Interviewer: A phenylalanine lies among isoleucines on the strands of this target, a Lreu_0056 family protein from Limosilactobacillus.

The target sequence is: MQETSQKSRLRLTDQQLSILVGLAMDPKWLTEQLNSNQLVYGVIKPSDTVPKGIGENESFLIAAGERQRIIYFSVNEDQTVEIKDSQNNQIRRKKEVTVKQLVRRFYQTSKQQQQVNELVSELRTE

The starting minibinder is: SERERRREFIRRMIREIRRERRQLIAIRRRGGDEDTDQLIAWKILFLTVFLRVLARELREARQ

Co-folded model of the target and the binder:
């Protein structure tokens, strides 16, 4: 049988994971930005201009709403997710969670999975 | 048509974002303190990403 539930959860798409990150940081903001079609998922490219302390290959959620915001995140080999929530280039909040914790909180039940997938359908990508 | 209106809207957004991005690049070239430079880099990243998204969406709307 499956060794742990983490193996099935490691099949998350990048966009699903980004939605879980958004839900962990600010669910009201996440849904508002998605409903207004202003939220973008992507990954930092080598040619991008980036602020100090942001590395290559970090993933992001970027919102163009009234207050511009970038939530950066990365997944380590041990399945920890490091999250940096920035507004006007000020890191307002840092958080470290595991993929397993995100799935248990937001992606465990069929209803939760349906809700996340509906949010993914509204997410823009480059 | 609805498709043509969407494309025109996207083109307008691209023009506005390109203008803002050019202004920020020019400001950054003049220099300034580190905090201002980092804020400008943050904003340039923001606009660069949106330009890439809009370019893709414009291509998709051409069908």
């Amino acid at each position: 049988m499956q060794e742990t539930s983490q193996k099935s959860r490691l099949r998350l798409t990048d966009q699903q994971l980004s939605i879980l990150v958004g839900l962990a940081m600010d669910p009201k903001w996440l849904t508002e930005q998605l409903n207004s079609n202003q939220l973008v998922y992507g990954v930092i490219k080598p040619s991008d201009t980036v602020p100090k302390g942001i590395g290559e290959n970090e993933s992001f959620l970027i919102a163009a709403g009234e207050r511009q915001r970038i939530i950066y995140f990365s997944v380590n080999e041990d399945q920890t997710v490091e999250i940096k929530d920035s507004q006007n280039n000020q890191i307002r909040r840092k958080k470290e969670v595991t993929v397993k914790q995100l799935v248990r909180r937001f992606y465990q039940t069929s209803k939760q999975q349906q809700q996340v997938n509906e949010l993914v359908s509204e997410l823009r990508t480059e | 048509s609805e498709r043509e209106r969407r494309r025109e809207f996207i083109r307008r957004m691209i023009r506005e974002i390109r203008r803002e991005r050019r202004q920020l690049i020019a400001i950054r070239r003049r220099g300034g303190d580190e905090d201002t430079d980092q804020l400008i880099a943050w904003k340039i990243l923001f606009l660069t990403v949106f330009l890439r998204v809009l370019a893709r969406e414009l291509r998709e709307a051409r069908q």

How do they meet?

Designer: The binder's second helix covers that hydrophobic patch, around target Phe60, with salt bridges toward either end. All structures and changes in binding here are computed, not measured.

Interviewer: What does F50T do?

Designer: Binder Phe50 rests against target Val40 and Ala64. With threonine, predicted affinity is lower. Thr50 finds no stable partner, probably because it is too short, and binder Trp42 loses some contacts too.

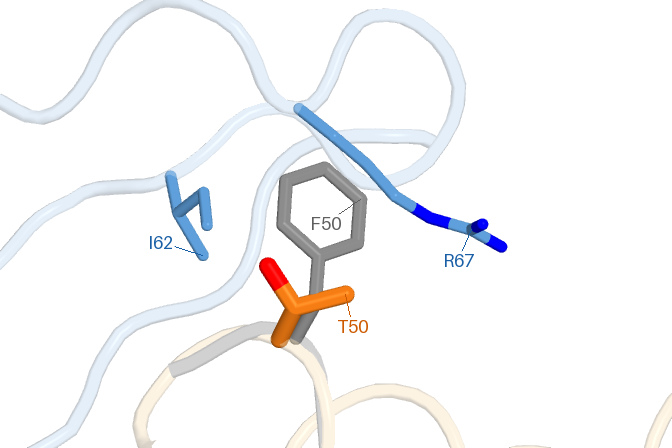
F50T near target Ile62 and Arg67, with the old binder overlaid on the new pose, the old side chain gray, the new orange and target residues blue. Here and below, any dashes link polar atoms that lie close in one sampled model; only those that persist from model to model count as bonds in the text.

Interviewer: And W42Q+V49N+E57D?

Designer: Binder Trp42 nestles among target residues including Pro51, Ile70 and Asn89, and hydrogen-bonds to Ser86. Binder Val49 touches target Phe60 and Ile62, while Glu57 pairs with target Arg124. The modelled interface deteriorates sharply, leaving no reliable placement. A polar side chain on the hydrophobic patch may contribute, but the substitutions cannot be judged separately.

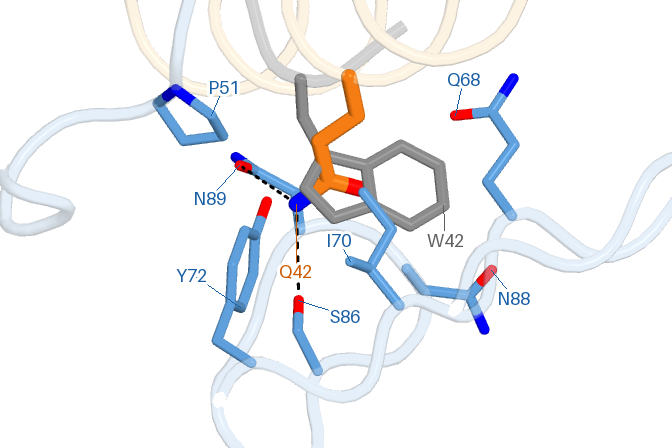
W42Q amid target Pro51, Ile70, Tyr72, Ser86 and Asn89.

Interviewer: How does L45W+F50W+R52E fare?

Designer: Besides Phe50, it replaces binder Leu45, which touches target Ile44 and Asp48, and Arg52, which forms salt bridges with target Asp48 and Glu126. Predicted affinity is far lower, and the binding arrangement is uncertain. Crowding by the tryptophans and repulsion between acids are both plausible.

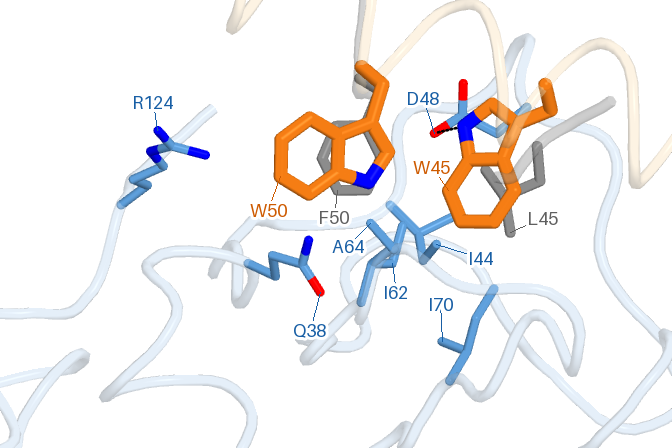
L45W+F50W near target Ile44, Asp48, Ile62 and Ala64.

Interviewer: What about R28L+R52P+E57Q?

Designer: Binder Arg28, on the first helix, grazes target Thr49, while Arg52 and Glu57 supply those salt bridges. The modelled interface deteriorates severely, with no trustworthy docking. Both bridging charges disappear, and proline may also distort the helix.

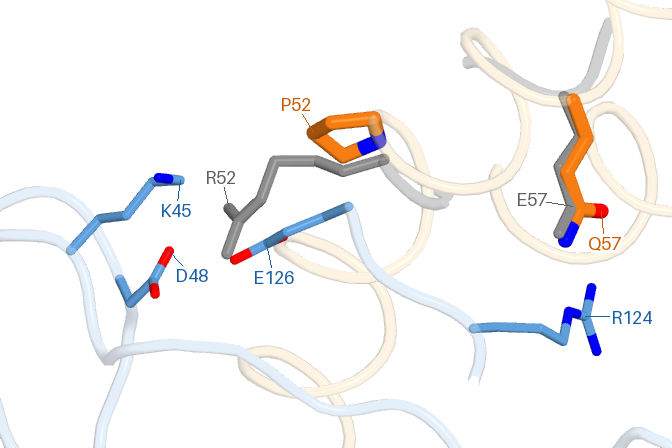
R52P+E57Q overlaid on the earlier pose, near target Lys45, Asp48, Arg124 and Glu126.

Interviewer: What happens with W42H+F50Y+V53F?

Designer: Along with Trp42 and Phe50, this changes binder Val53, which touches target Val40, Arg124 and Glu126. Predicted affinity is lower. His42 keeps the bond to target Ser86 and reaches Tyr72 but leaves Ile70; Tyr50 loses target Val40, and Phe53 loses target Glu126. Any of those losses could matter.

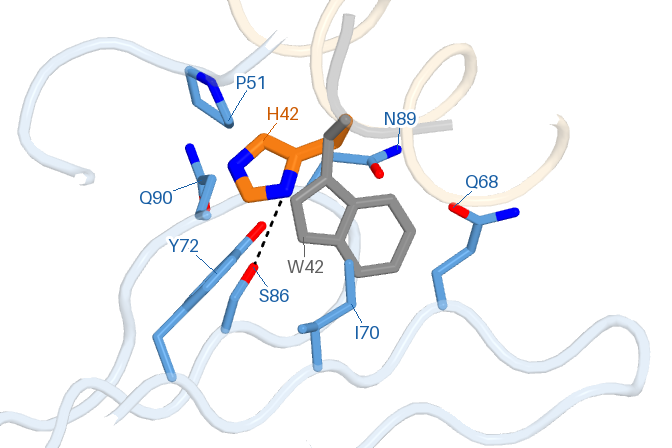
W42H among target Pro51, Ile70, Tyr72, Ser86 and Asn89.

Interviewer: And W42Y alone?

Designer: It replaces the tryptophan lying between target Pro51, Ile70 and Asn89. Predicted affinity is about the same, so the starting design remains the incumbent, the best so far. Tyr42 retains much of the packing and adds hydrogen bonds to the target backbone at Gln68, Ile70 and Ser86. These may only repay the cost of shedding water.

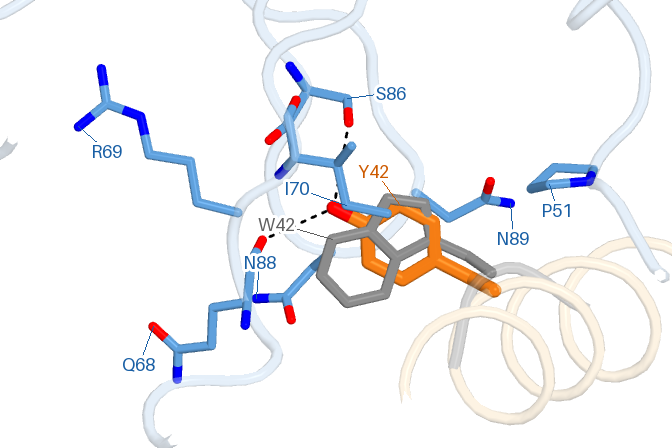
W42Y with target Pro51, Gln68, Ile70 and Ser86.

Interviewer: How does Q38N+L45F+F50M compare?

Designer: Binder Gln38 touches target Pro51 and bonds to the backbone of Lys52. Leu45 meets target Ile44 and Asp48, and Phe50 meets target Val40 and Ala64. The modelled interface improves, and this candidate becomes the incumbent. Asn38 adds a hydrogen bond to target Asn89, Phe45 extends to target Val50, Phe60, Ile62 and Ile70, and Met50 keeps only target Ala64. Fuller coverage of the hydrophobic patch is a plausible reason, though no substitution is isolated.

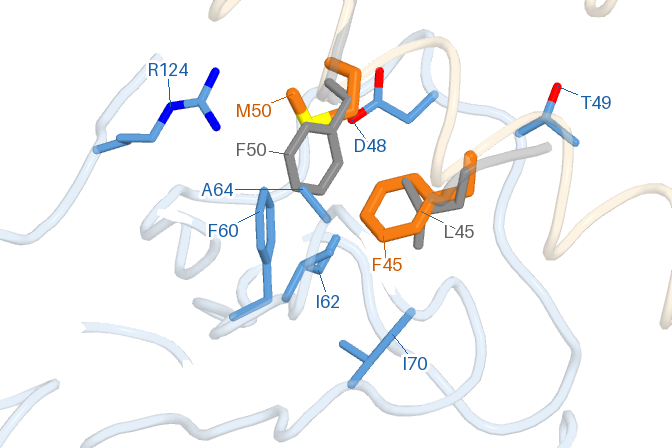
L45F+F50M beside target Asp48, Phe60, Ile62, Ala64 and Ile70.

Interviewer: What does R52K do to that incumbent?

Designer: Binder Arg52 lies against target Lys45 while bridging Asp48 and Glu126. Predicted affinity is lower with lysine. The salt bridges survive but the contact with target Lys45 goes, suggesting that arginine's broad tip matters as well as its charge.

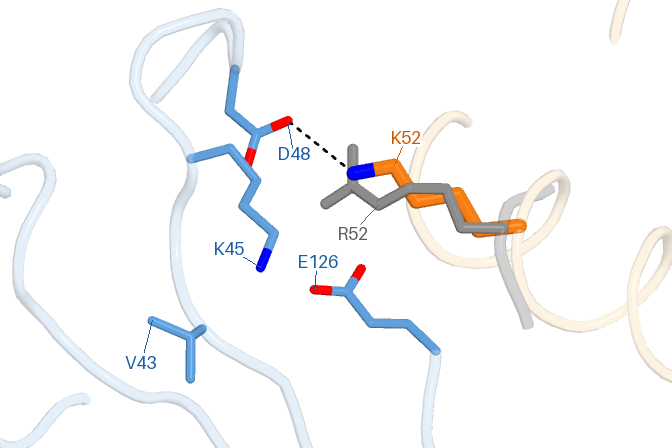
R52K near target Lys45, Asp48 and Glu126.

Interviewer: And F45A?

Designer: Binder Phe45 spans the patch from target Ile44 to Ile70. The modelled interface deteriorates greatly. Ala45 merely brushes target Thr49, and binder Asn38 loses its backbone hydrogen bond. The ring appears to be an anchor that also steadies its neighbours.

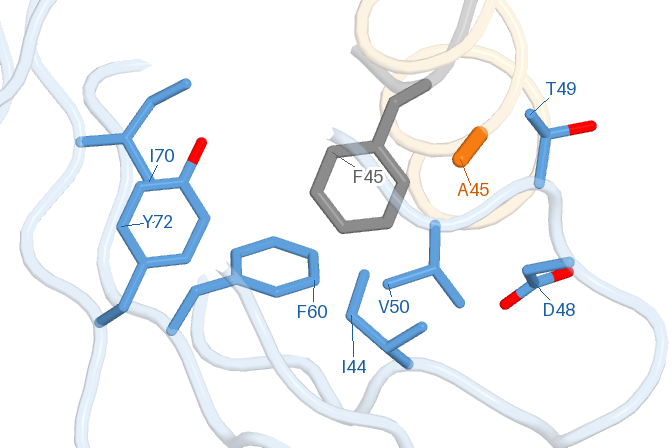
F45A facing target Ile44, Thr49, Val50, Phe60 and Ile70.

Interviewer: Where does N38V+F45D+F46R lead?

Designer: Binder Asn38 bonds to target Lys52 and Asn89, Phe45 covers the patch, and Phe46 touches target Ile62, Arg67 and Ile70. Predicted affinity is much lower, and no dependable complex emerges. Burying charges on a hydrophobic surface is probably costly, and valine's side chain cannot hydrogen-bond.

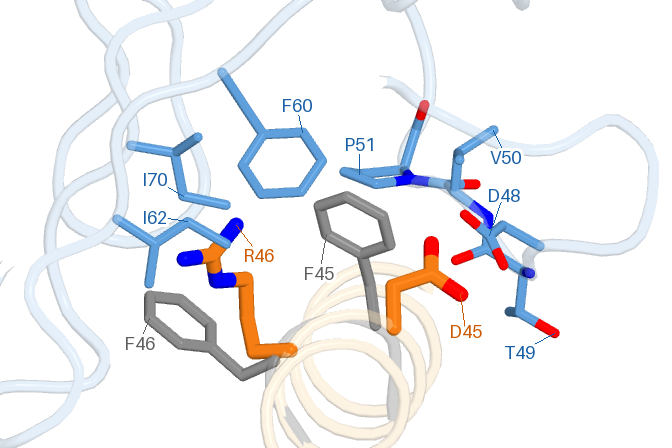
F45D+F46R overlaid on the earlier pose, near target Asp48, Phe60, Ile62 and Ile70.

Interviewer: What about E34G?

Designer: Binder Glu34 forms a salt bridge with target Lys52. Predicted affinity is essentially unchanged, and the incumbent stays. Glycine makes no lasting contact, so that bridge seems to contribute little, perhaps because water competes for the charges.

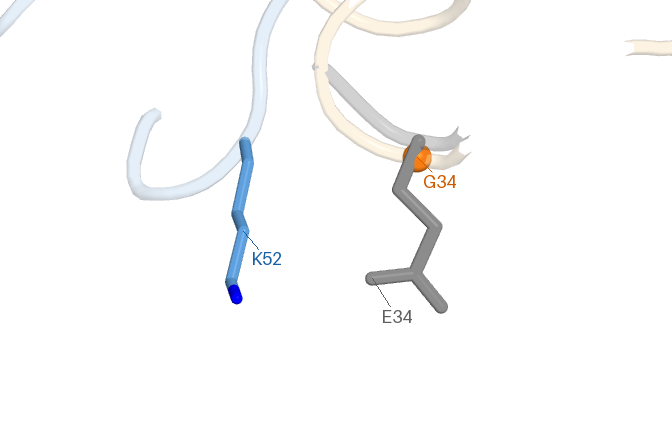
E34G beside target Lys52.

Interviewer: And I44L?

Designer: Binder Ile44 leans on target Thr49. The modelled interface holds level, and the substitution is not kept. Leucine has no persistent partner, which suggests the contact is dispensable.

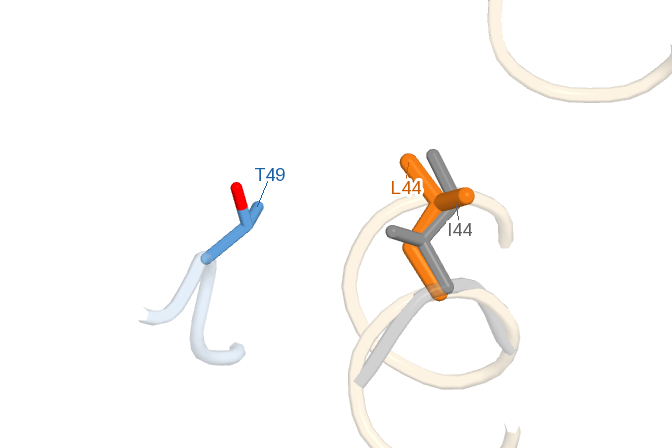
I44L beside target Thr49.

Interviewer: How does L39Y fare?

Designer: In the incumbent, Leu39 touches target Asn89. Predicted affinity is similar, so leucine stays. Tyrosine meets the same residue, and its extra bulk apparently finds nothing more to grip.

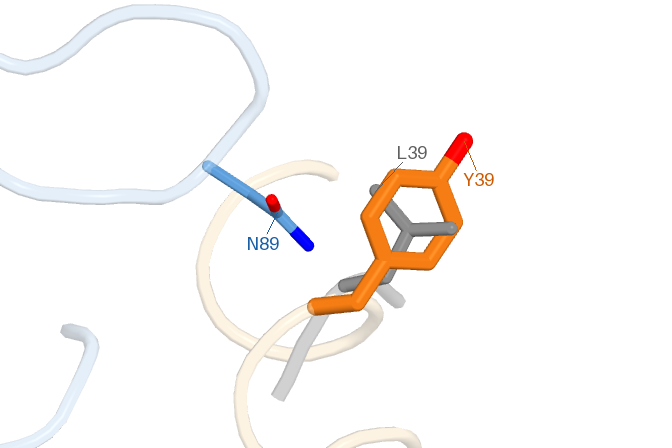
L39Y next to target Asn89.

Interviewer: What follows from R28V?

Designer: Binder Arg28 only skims target Thr49. The modelled interface deteriorates. Valine makes no stable contact, and others fall away, including binder Arg56's hydrogen bond to the backbone of target Thr125. The local contacts do not explain this result.

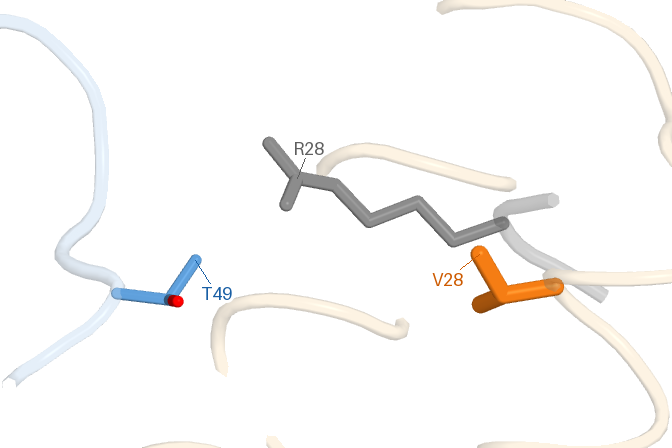
R28V near target Thr49.

Interviewer: And E34D?

Designer: This shortens the binder acid paired with target Lys52. Predicted affinity hardly moves, and Glu34 is retained. Aspartate keeps the salt bridge, though binder Arg56 loses its backbone bond. As with glycine, the position looks tolerant.

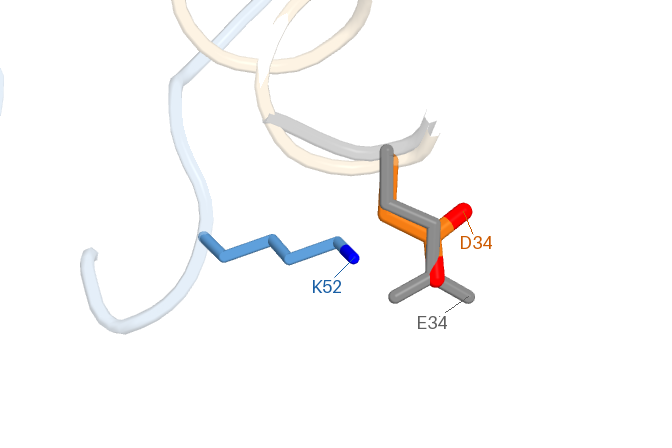
E34D with target Lys52.

Interviewer: What does W42N do?

Designer: The incumbent's Trp42 touches target Pro51, Asn89 and the stretch from Arg67 to Ile70. Predicted affinity is far higher, making this candidate the incumbent. Asn42 hydrogen-bonds to target Tyr72, Ser86 and Asn89 while still touching Pro51. Binder Ala41 now reaches target Val50, and binder Lys43 bonds to target Gln68, although contacts with target Arg67 and Ile70 are lost. A small amide probably suits this polar pocket and lets the helix settle closer.

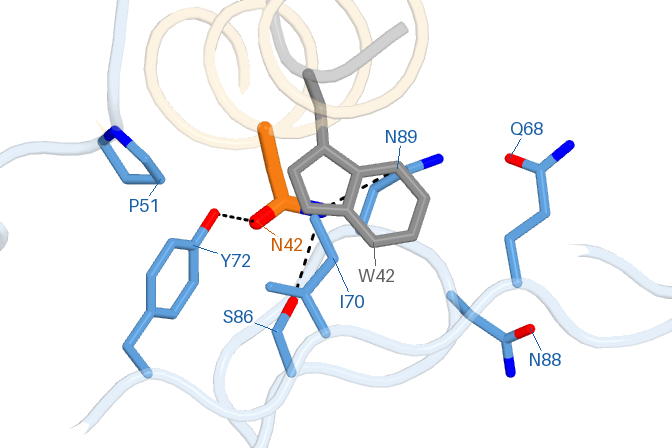
W42N amid target Pro51, Gln68, Tyr72, Ser86 and Asn89.

Interviewer: Which design is best overall?

Designer: The one carrying Q38N+W42N+L45F+F50M, with a confidently modelled interface and far higher predicted affinity than the start.

Its sequence is: SERERRREFIRRMIREIRRERRQLIAIRRRGGDEDTDNLIANKIFFLTVMLRVLARELREARQ

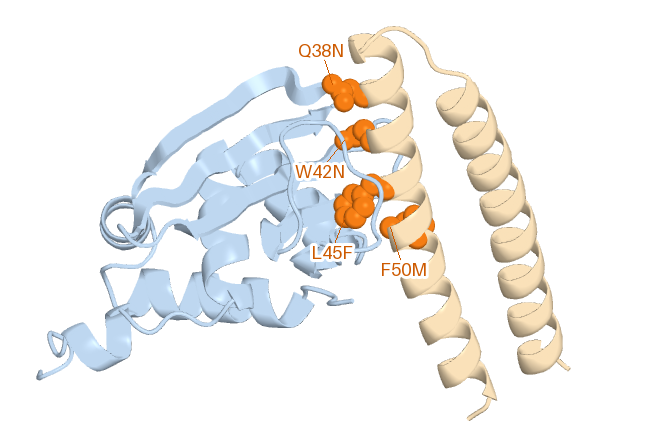
The whole final complex, target pale blue and binder pale orange, with the side chains of Q38N+W42N+L45F+F50M as orange spheres.

Interviewer: So what does this target want from a binder?

Designer: The predictions favor a helix with a hydrophobic anchor beside a compact polar contact. The clearest evidence is for binder Phe45, against target Ile44, Val50, Phe60 and Ile62, and binder Asn42, bonding to target Tyr72, Ser86 and Asn89. They also favor arginine over lysine at binder position 52, facing target Asp48 and Glu126, and keeping binder Arg28, for unclear reasons.

Binder Phe46 and Val49 extend the hydrophobic face, Asn38 bonds to the target backbone, and Glu57 pairs with target Arg124, though these positions change only in combinations. Binder positions 34, 39 and 44 tolerate the substitutions tried. The predictions argue against small side chains such as alanine at 45 or threonine at 50 and, less directly, against charged or polar groups on the hydrophobic patch and an acid or proline at 52.